A binder for the Cyanovirin-N domain-containing protein of Rhizoctonia solani faced a chemically mixed site, where aliphatic and aromatic side chains lay among hydroxyls, amides and positive charges. The problem was to cover the nonpolar surface without stranding polar groups away from both water and hydrogen-bond partners.

Target sequence: MPDLRSFDTCQNMRIKQYNWLVATTTTHSGQEAESEIDLNEFIGMGGVKAYWGGRNLSLFSTHLRMDGTVLQFTMVKMSGPKYDPIIEYEDGSINLKEHIWVDHEGKLVYVS

Starting minibinder, 79 residues: QLAGPGENPWLLLQVNVRDPKTGEIVERHYDVYVEGLSPADRERVARRILETRTKLRTEAEARRFLRELQRLVERLRRQ

This is the structural model for those sequences.
């Protein structure tokens, strides 16, 4: 099993195109690399919070952004009738270092 | 069936498009009602949004795509 390095070794963490985490990483030899990973593949939103192992977080929230290793976002919660929904906004966060790591080649990986 | 707990019956079509009044790029979101679809069919609609939203440049394009999504949802409901 390859040795994985913590996500908090990365720099310039940011979100591109709604749902892509992009970061500057380091390979095992110390070279800088840039890597991207699609957060919609492993983060969903249920009830009032994001959760690991779900999908498609960016289809239920807006303004995905990074503060260090923490993903921040605004949940868009809709209820009520189909043609007159009640819309509620609530900020949320999830620390990506819980499950995002850097592999030997400097690639971001999700580990469940 | 829902893949995870507490998912609501709407998907968000969030897009950055040109505001026709100001000319500035603004965030818009539109709601896609997916109640009644199987989890697999919801995922198909979700994938269509994810594949397309970065290609939409204007509000007119986004609203046309919204109509296409609504037709897809209705088609999937009838299967």
């Amino acid at each position: 099993m390859p040795d994985l390095r913590s996500f908090d070794t990365c720099q310039n963490m940011r979100i591109k195109q709604y749902n892509w985490l992009v970061a500057t990483t380091t390979t095992h030899s110390g070279q800088e690399a840039e890597s991207e990973i699609d957060l919609n593949e492993f983060i969903g939103m249920g009830g009032v919070k994001a959760y690991w192992g779900g999908r498609n977080l960016s289809l239920f929230s807006t303004h995905l952004r990074m503060d260090g290793t923490v993903l921040q976002f605004t949940m868009v919660k809709m209820s009520g009738p189909k043609y007159d929904p009640i819309i509620e906004y609530e900020d949320g966060s999830i620390n990506l270092k819980e499950h995002i790591w850097v592999d030997h080649e400097g690639k971001l990986v999700y580990v469940s | 069936q829902l893949a995870g707990p507490g998912e609501n019956p709407w998907l968000l079509l969030q897009v950055n498009v040109r505001d026709p009044k100001t000319g500035e790029i603004v965030e818009r979101h539109y709601d896609v009602y997916v109640e009644g679809l199987s989890p697999a069919d919801r995922e198909r609609v979700a994938r269509r949004i994810l594949e397309t939203r970065t290609k939409l440049r204007t509000e007119a394009e986004a609203r046309r795509f919204l109509r296409e999504l609504q037709r897809l949802v209705e088609r999937l409901r009838r299967q």

All structures and outcomes here were computed, and none was measured at the bench. The starting binder met the target mainly through its first two strands and first helix. Each step mutated the working design, meaning the best binder up to that point.

Step 1 changed tyrosine 33 to lysine, and predicted binding was weaker. The tyrosine, on the second strand, had rested against target Lys82, whereas the lysine found no lasting partner. Binder Trp10 also lost target Ser79 and Pro85 while gaining Val76. A positive charge was probably a poor substitute for a ring beside a target lysine. The mutation was dropped.

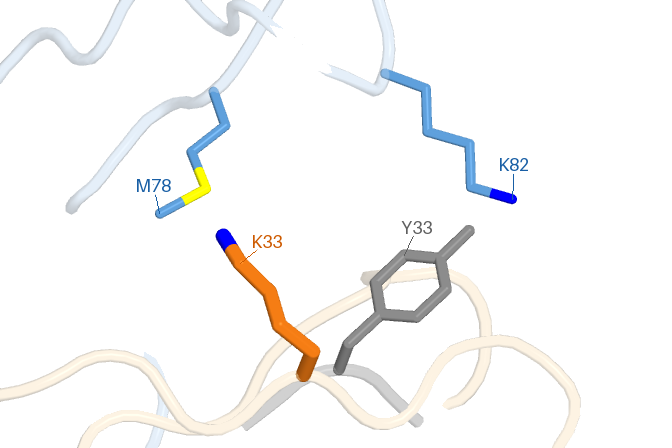
Tyrosine 33 to lysine, with the old side chain in gray, the new one in orange, and target Met78 and Lys82 in blue. Dashes in these pictures mark polar contacts in a single prediction; the discussion ignores those that don't recur across predictions.

Step 2 combined glutamine 14 to proline with glutamate 27 to tyrosine, which weakened predicted binding. On the first strand, Gln14 had lain against target Tyr18 and Thr62, but proline only grazed Tyr18 and Ser58. On the second, Tyr27 replaced a hydrogen bond to target His63 with packing against Thr62 and His63. Proline generally suits strands poorly, though either mutation could have been responsible. Neither was kept.

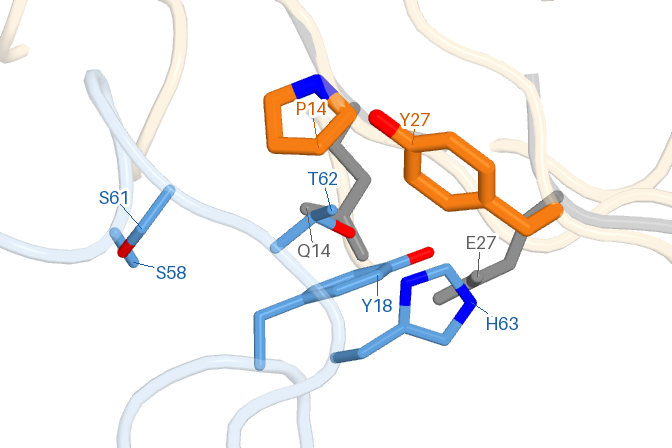
Glutamine 14 to proline and glutamate 27 to tyrosine, with target Tyr18, Ser58, Thr62 and His63.

Step 3, glutamate 74 to histidine, left predicted binding about the same. Neither side chain at this second-helix position held a contact with the target. Additions elsewhere, including binder Trp10 against target Lys82, brought no clear benefit, and the glutamate stayed.

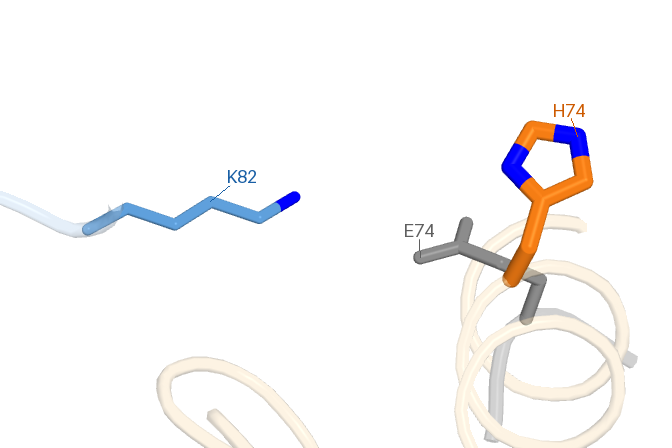
Glutamate 74 to histidine, shown with target Lys82.

In step 4, leucine 12 to glutamate made predicted binding much weaker. This first-strand residue formed a backbone-to-backbone hydrogen bond with target Leu59 and nestled against Leu59, Ser61 and Val76. Glutamate kept the bond but lay among target Leu59, Phe60 and Val76, where stripping water from a carboxylate was probably costly. Leucine was retained.

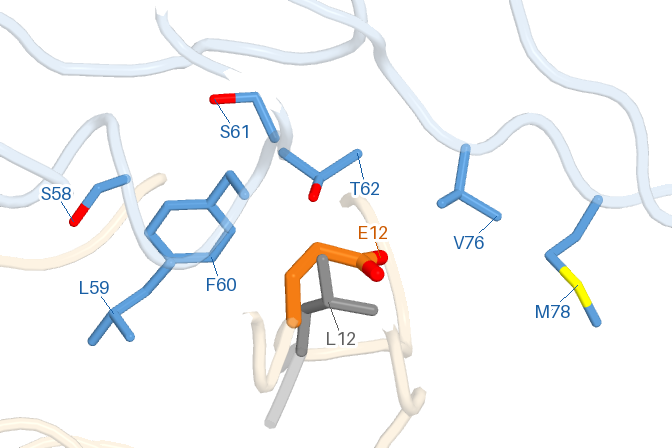
Leucine 12 to glutamate among target Leu59, Phe60, Ser61 and Val76.

Step 5 tried leucine 12 to methionine, and predicted binding was weaker. The backbone bond survived again, but the side chain left target Leu59 and lay against Ser61, Thr62 and Val76. Its smaller penalty compared with glutamate suggested that nonpolar character mattered here, with leucine's branched shape fitting best. The working design was unchanged.

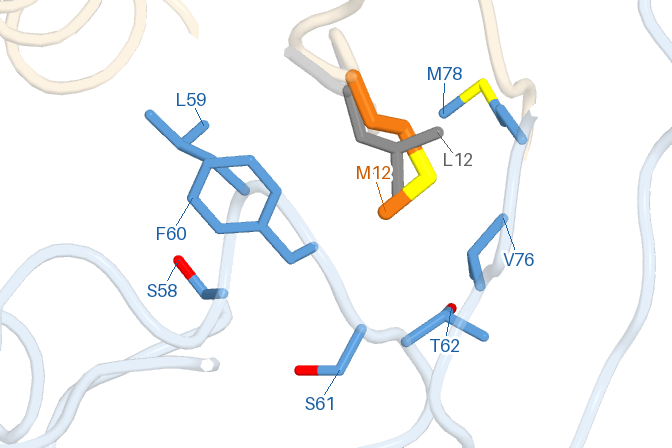
Leucine 12 to methionine among target Leu59, Ser61, Thr62 and Val76.

With valine 15 to lysine in step 6, predicted binding became much weaker. The first-strand valine had only brushed target Tyr18, and the variant could not be placed reliably on the target, so contacts offered no explanation. Lysine may have disturbed the binder's own fold. It was discarded.

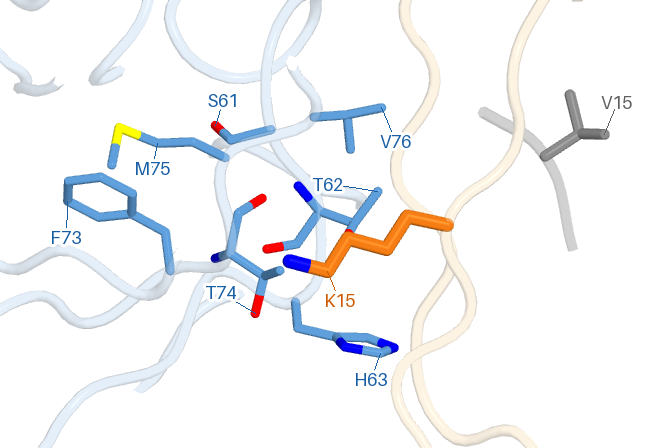
Valine 15 to lysine, with the variant laid onto the earlier pose, near target Ser61, Thr62, His63 and Val76.

Step 7 paired glutamate 7 to valine with glutamate 43 to alanine, and predicted binding hardly moved. Loop position 7 had no stable contact before or after. On the first helix, Ala43 gave up a salt bridge to target Arg55 and a hydrogen bond to Asn56. New hydrogen bonds from binder Gln14 to the backbone of target Ser58 and Ser61 may have compensated, or the lost bonds may have been worth little. The pair was set aside.

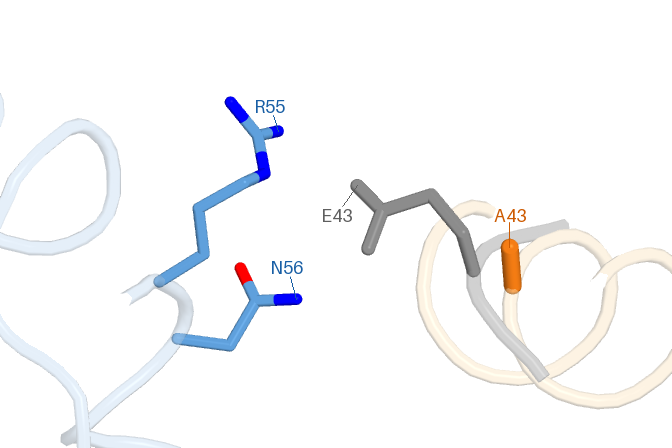
Glutamate 43 to alanine beside target Arg55 and Asn56.

Step 8 changed leucine 50 to valine, and predicted binding was stronger. Both side chains touched target Leu59 from the first helix. Elsewhere, binder Trp10 gained target Pro81 and Lys82, and binder Asn16 exchanged packing against target Tyr18 for a hydrogen bond. The shorter side chain perhaps let the binder settle differently while still covering the target leucine. This became the working design.

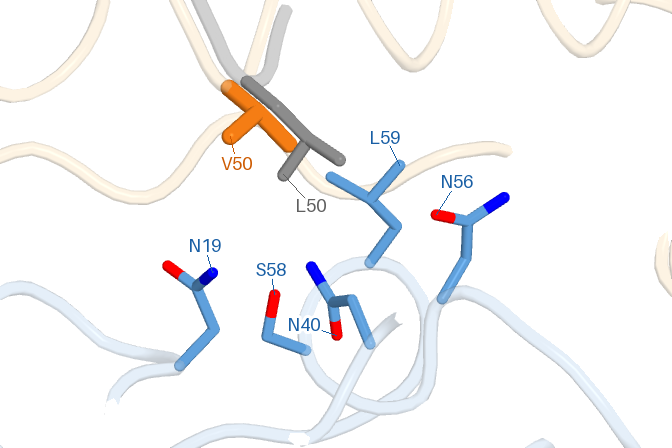
Leucine 50 to valine near target Asn56, Ser58 and Leu59.

Step 9, tryptophan 10 to valine, gave much weaker predicted binding. From the first strand, the indole had spread across target Met78, Ser79, Pro81, Lys82 and Pro85, of which valine reached only Met78. Binder hydrogen bonds to target Tyr18 and His63 were lost too. Valine seemed too small to cover this stretch of strand and loop, and tryptophan remained.

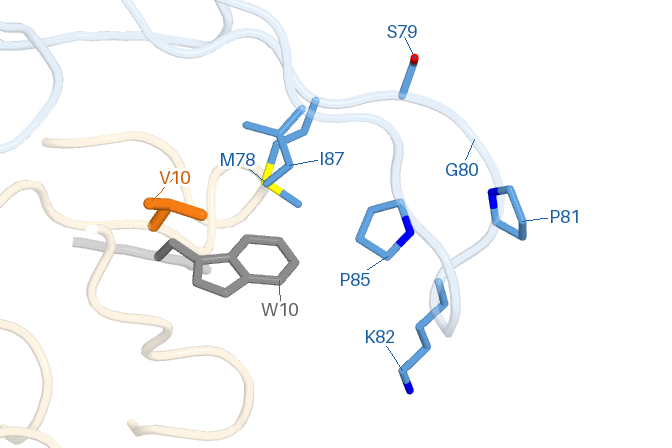
Tryptophan 10 to valine, with target Met78, Ser79, Pro81, Lys82 and Pro85.

In step 10, arginine 53 to tyrosine strengthened predicted binding. Like the arginine, this first-helix tyrosine lay against target Tyr18 and hydrogen-bonded to Asn19 and Ser58. Bonds also appeared from binder Trp10 to the backbone of target Lys82, and from binder Gln14 to that of target Ser58 and Ser61. A rigid, neutral ring may have served the same partners at less cost than a flexible cation. Tyr53 joined Val50 in the working design.

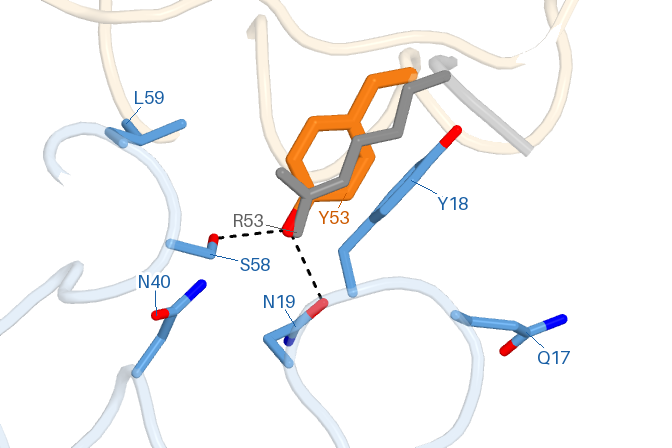
Arginine 53 to tyrosine beside target Tyr18, Asn19 and Ser58.

Step 11 took alanine 46 to aspartate, and predicted binding weakened sharply. The first-helix alanine had sat just within reach of target Asn56 and Leu59. Aspartate pressed against that leucine, and binder Glu43 lost its packing with target Arg55 and its hydrogen bond to Asn56. Extra bulk and charge beside a nonpolar residue were the likely trouble. Alanine was kept.

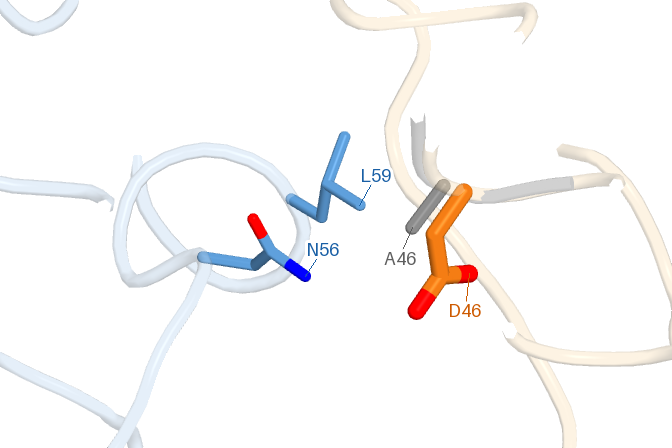
Alanine 46 to aspartate beside target Asn56 and Leu59.

Step 12 combined asparagine 8 to serine with aspartate 31 to asparagine, and predicted binding was stronger. Loop residue 8 still touched target Phe60, and second-strand residue 31 still touched target Met78 and Pro85, so the contacts did not explain the gain. Removing a charge next to nonpolar side chains may have helped, but neither mutation was tested alone. Both were carried forward.

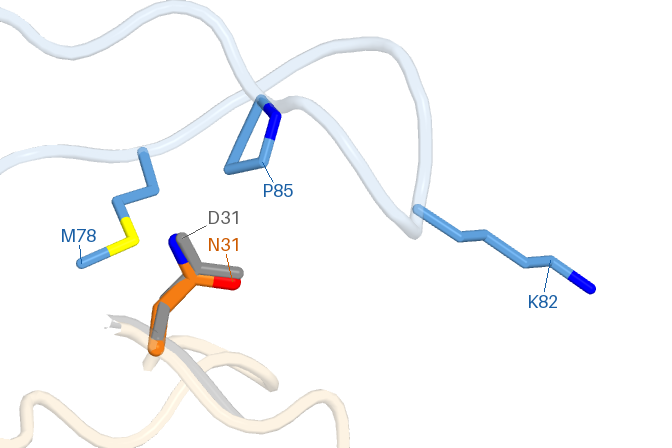
Aspartate 31 to asparagine near target Met78, Lys82 and Pro85.

After glutamine 1 to tryptophan in step 13, predicted binding was essentially unchanged. The glutamine had no regular partner, while the tryptophan reached target Arg55. A contact made by a presumably mobile chain end appeared to add little, and the mutation was not adopted.

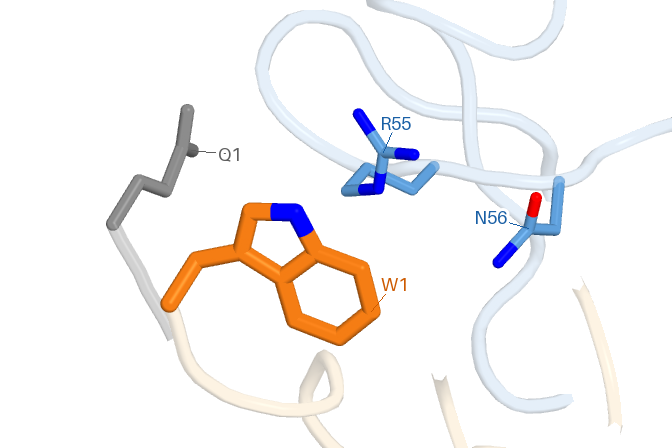
Glutamine 1 to tryptophan, with the old binder laid onto the new pose, near target Arg55 and Asn56.

Step 14 changed glutamine 1 to glutamate and tyrosine 53 to phenylalanine, giving weaker predicted binding. Position 1 remained without a stable contact. Phe53 stayed against target Tyr18 but lacked the hydroxyl that had bonded to Asn19 and Ser58. That loss seemed the likelier cause, though this step could not separate the mutations. Both were dropped.

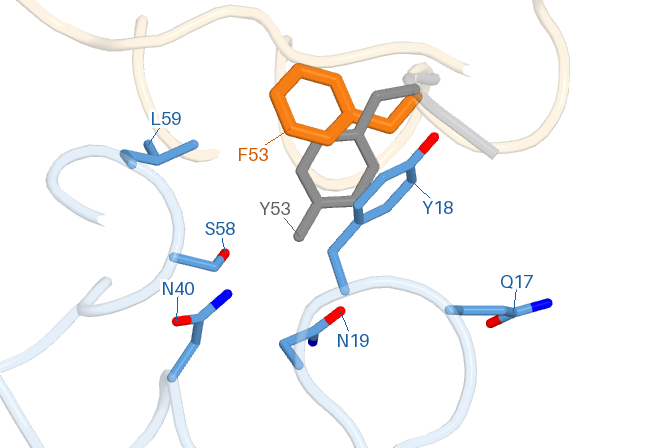
Tyrosine 53 to phenylalanine beside target Tyr18, Asn19 and Ser58.

Step 15, arginine 47 to valine, made no appreciable difference to predicted binding. The first-helix arginine had stood near the like charge of target Arg55, and valine made no lasting contact. Water may already have screened the repulsion. The working design kept its arginine.

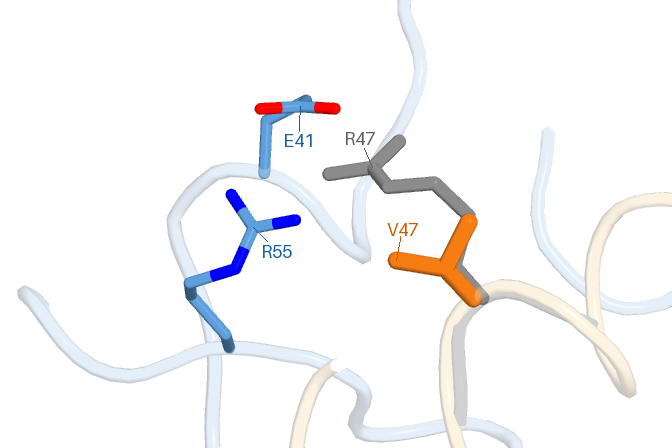
Arginine 47 to valine, shown with target Glu41 and Arg55.

Step 16 made tyrosine 53 to phenylalanine on its own, and predicted binding was weaker. The ring touched target Gln17 and Tyr18, but the hydrogen bonds to Asn19 and Ser58 were gone. Packing also lapsed between binder Thr54 and target Tyr18, and between binder Glu27 and target His63. This isolated the value of the hydroxyl, which probably lay in its polar bonds. Tyrosine stayed.

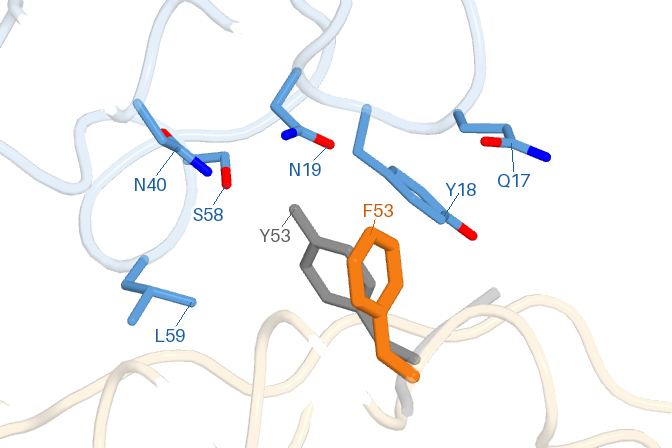
Tyrosine 53 to phenylalanine, with target Gln17, Tyr18, Asn19 and Ser58.

In step 17, glutamine 14 to leucine together with glutamate 43 to aspartate weakened predicted binding. Leu14 still lay against target Tyr18 and Thr62 but could not hydrogen-bond to Thr62 or the backbone of Ser58 and Ser61. Asp43 held the salt bridge to target Arg55 and lost Asn56. The earlier tolerance of alanine at 43 pointed toward position 14, without proving it. Neither mutation was retained.

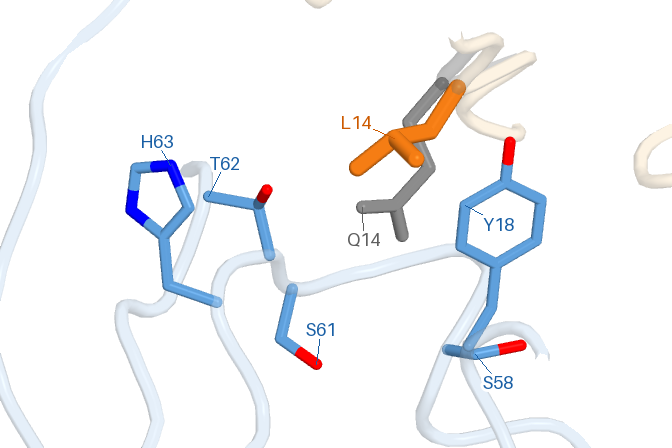
Glutamine 14 to leucine among target Tyr18, Ser58, Ser61 and Thr62.

Step 18 paired asparagine 31 to phenylalanine with glutamate 43 to glutamine, and predicted binding stayed about level. Phe31 kept target Met78 and traded Pro85 for Ile87, while Gln43 kept the bond to target Asn56 without the salt bridge. Binder Trp10 moved its hydrogen bond from the backbone of target Lys82 to that of Ser79. Gains and losses may have cancelled, and the pair was not taken up.

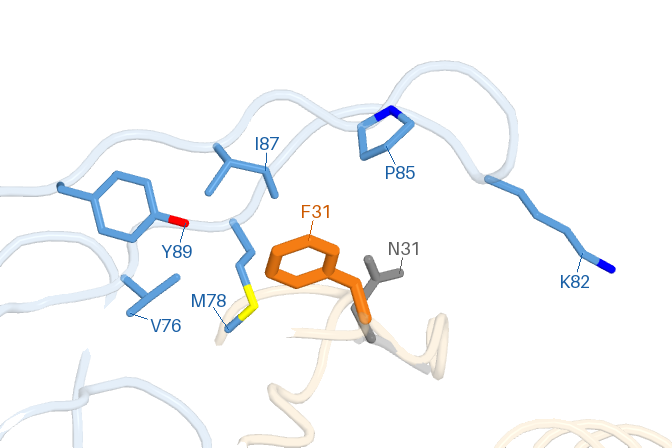
Asparagine 31 to phenylalanine near target Met78, Pro85 and Ile87.

The best design overall was the working design from step 12, carrying asparagine 8 to serine, aspartate 31 to asparagine, leucine 50 to valine and arginine 53 to tyrosine. Its predicted binding was much stronger than that of the starting binder, and its interface was modelled with confidence.

Final sequence: QLAGPGESPWLLLQVNVRDPKTGEIVERHYNVYVEGLSPADRERVARRIVETYTKLRTEAEARRFLRELQRLVERLRRQ

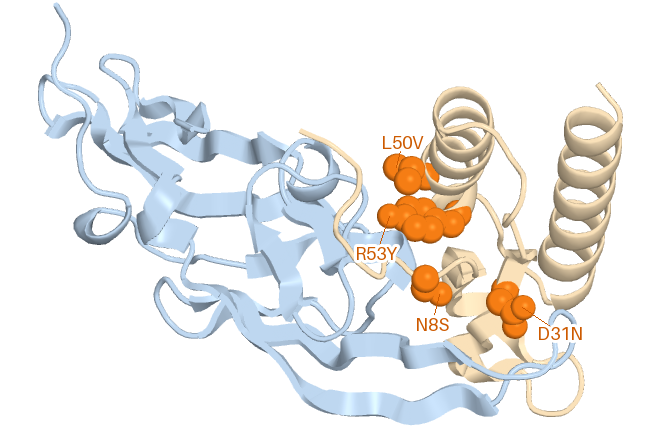
The final complex, with the target in pale blue, the binder in pale orange, and side chains that differ from the start as orange spheres.

The predictions favored a binder anchored by its first strand, with different chemistry at alternating positions. Position 10 called for a broad aromatic, tryptophan, over the target stretch from Met78 to Pro85. Position 12 did best with leucine against target Leu59 and Val76, its backbone paired with the target's. Position 14 appeared to prefer a glutamine bonding to target Ser58, Ser61 and Thr62, although it was only ever changed alongside another residue.

On the first helix, the predictions favored compact nonpolar residues near target Leu59, alanine at 46 and valine at 50. At 53 they favored tyrosine, which offered both a ring for target Tyr18 and a hydroxyl for Asn19 and Ser58. Binder Ser8 and Asn31 were favored as a pair, and tyrosine was preferred to lysine at 33, beside target Lys82.

The changes to avoid, by these predictions, were introducing charge at binder positions 12, 15 or 46, shrinking Trp10 and removing the hydroxyl of Tyr53. Adding a contact with target Arg55, relieving repulsion from it or giving up its salt bridge in paired mutations made little difference to predicted binding.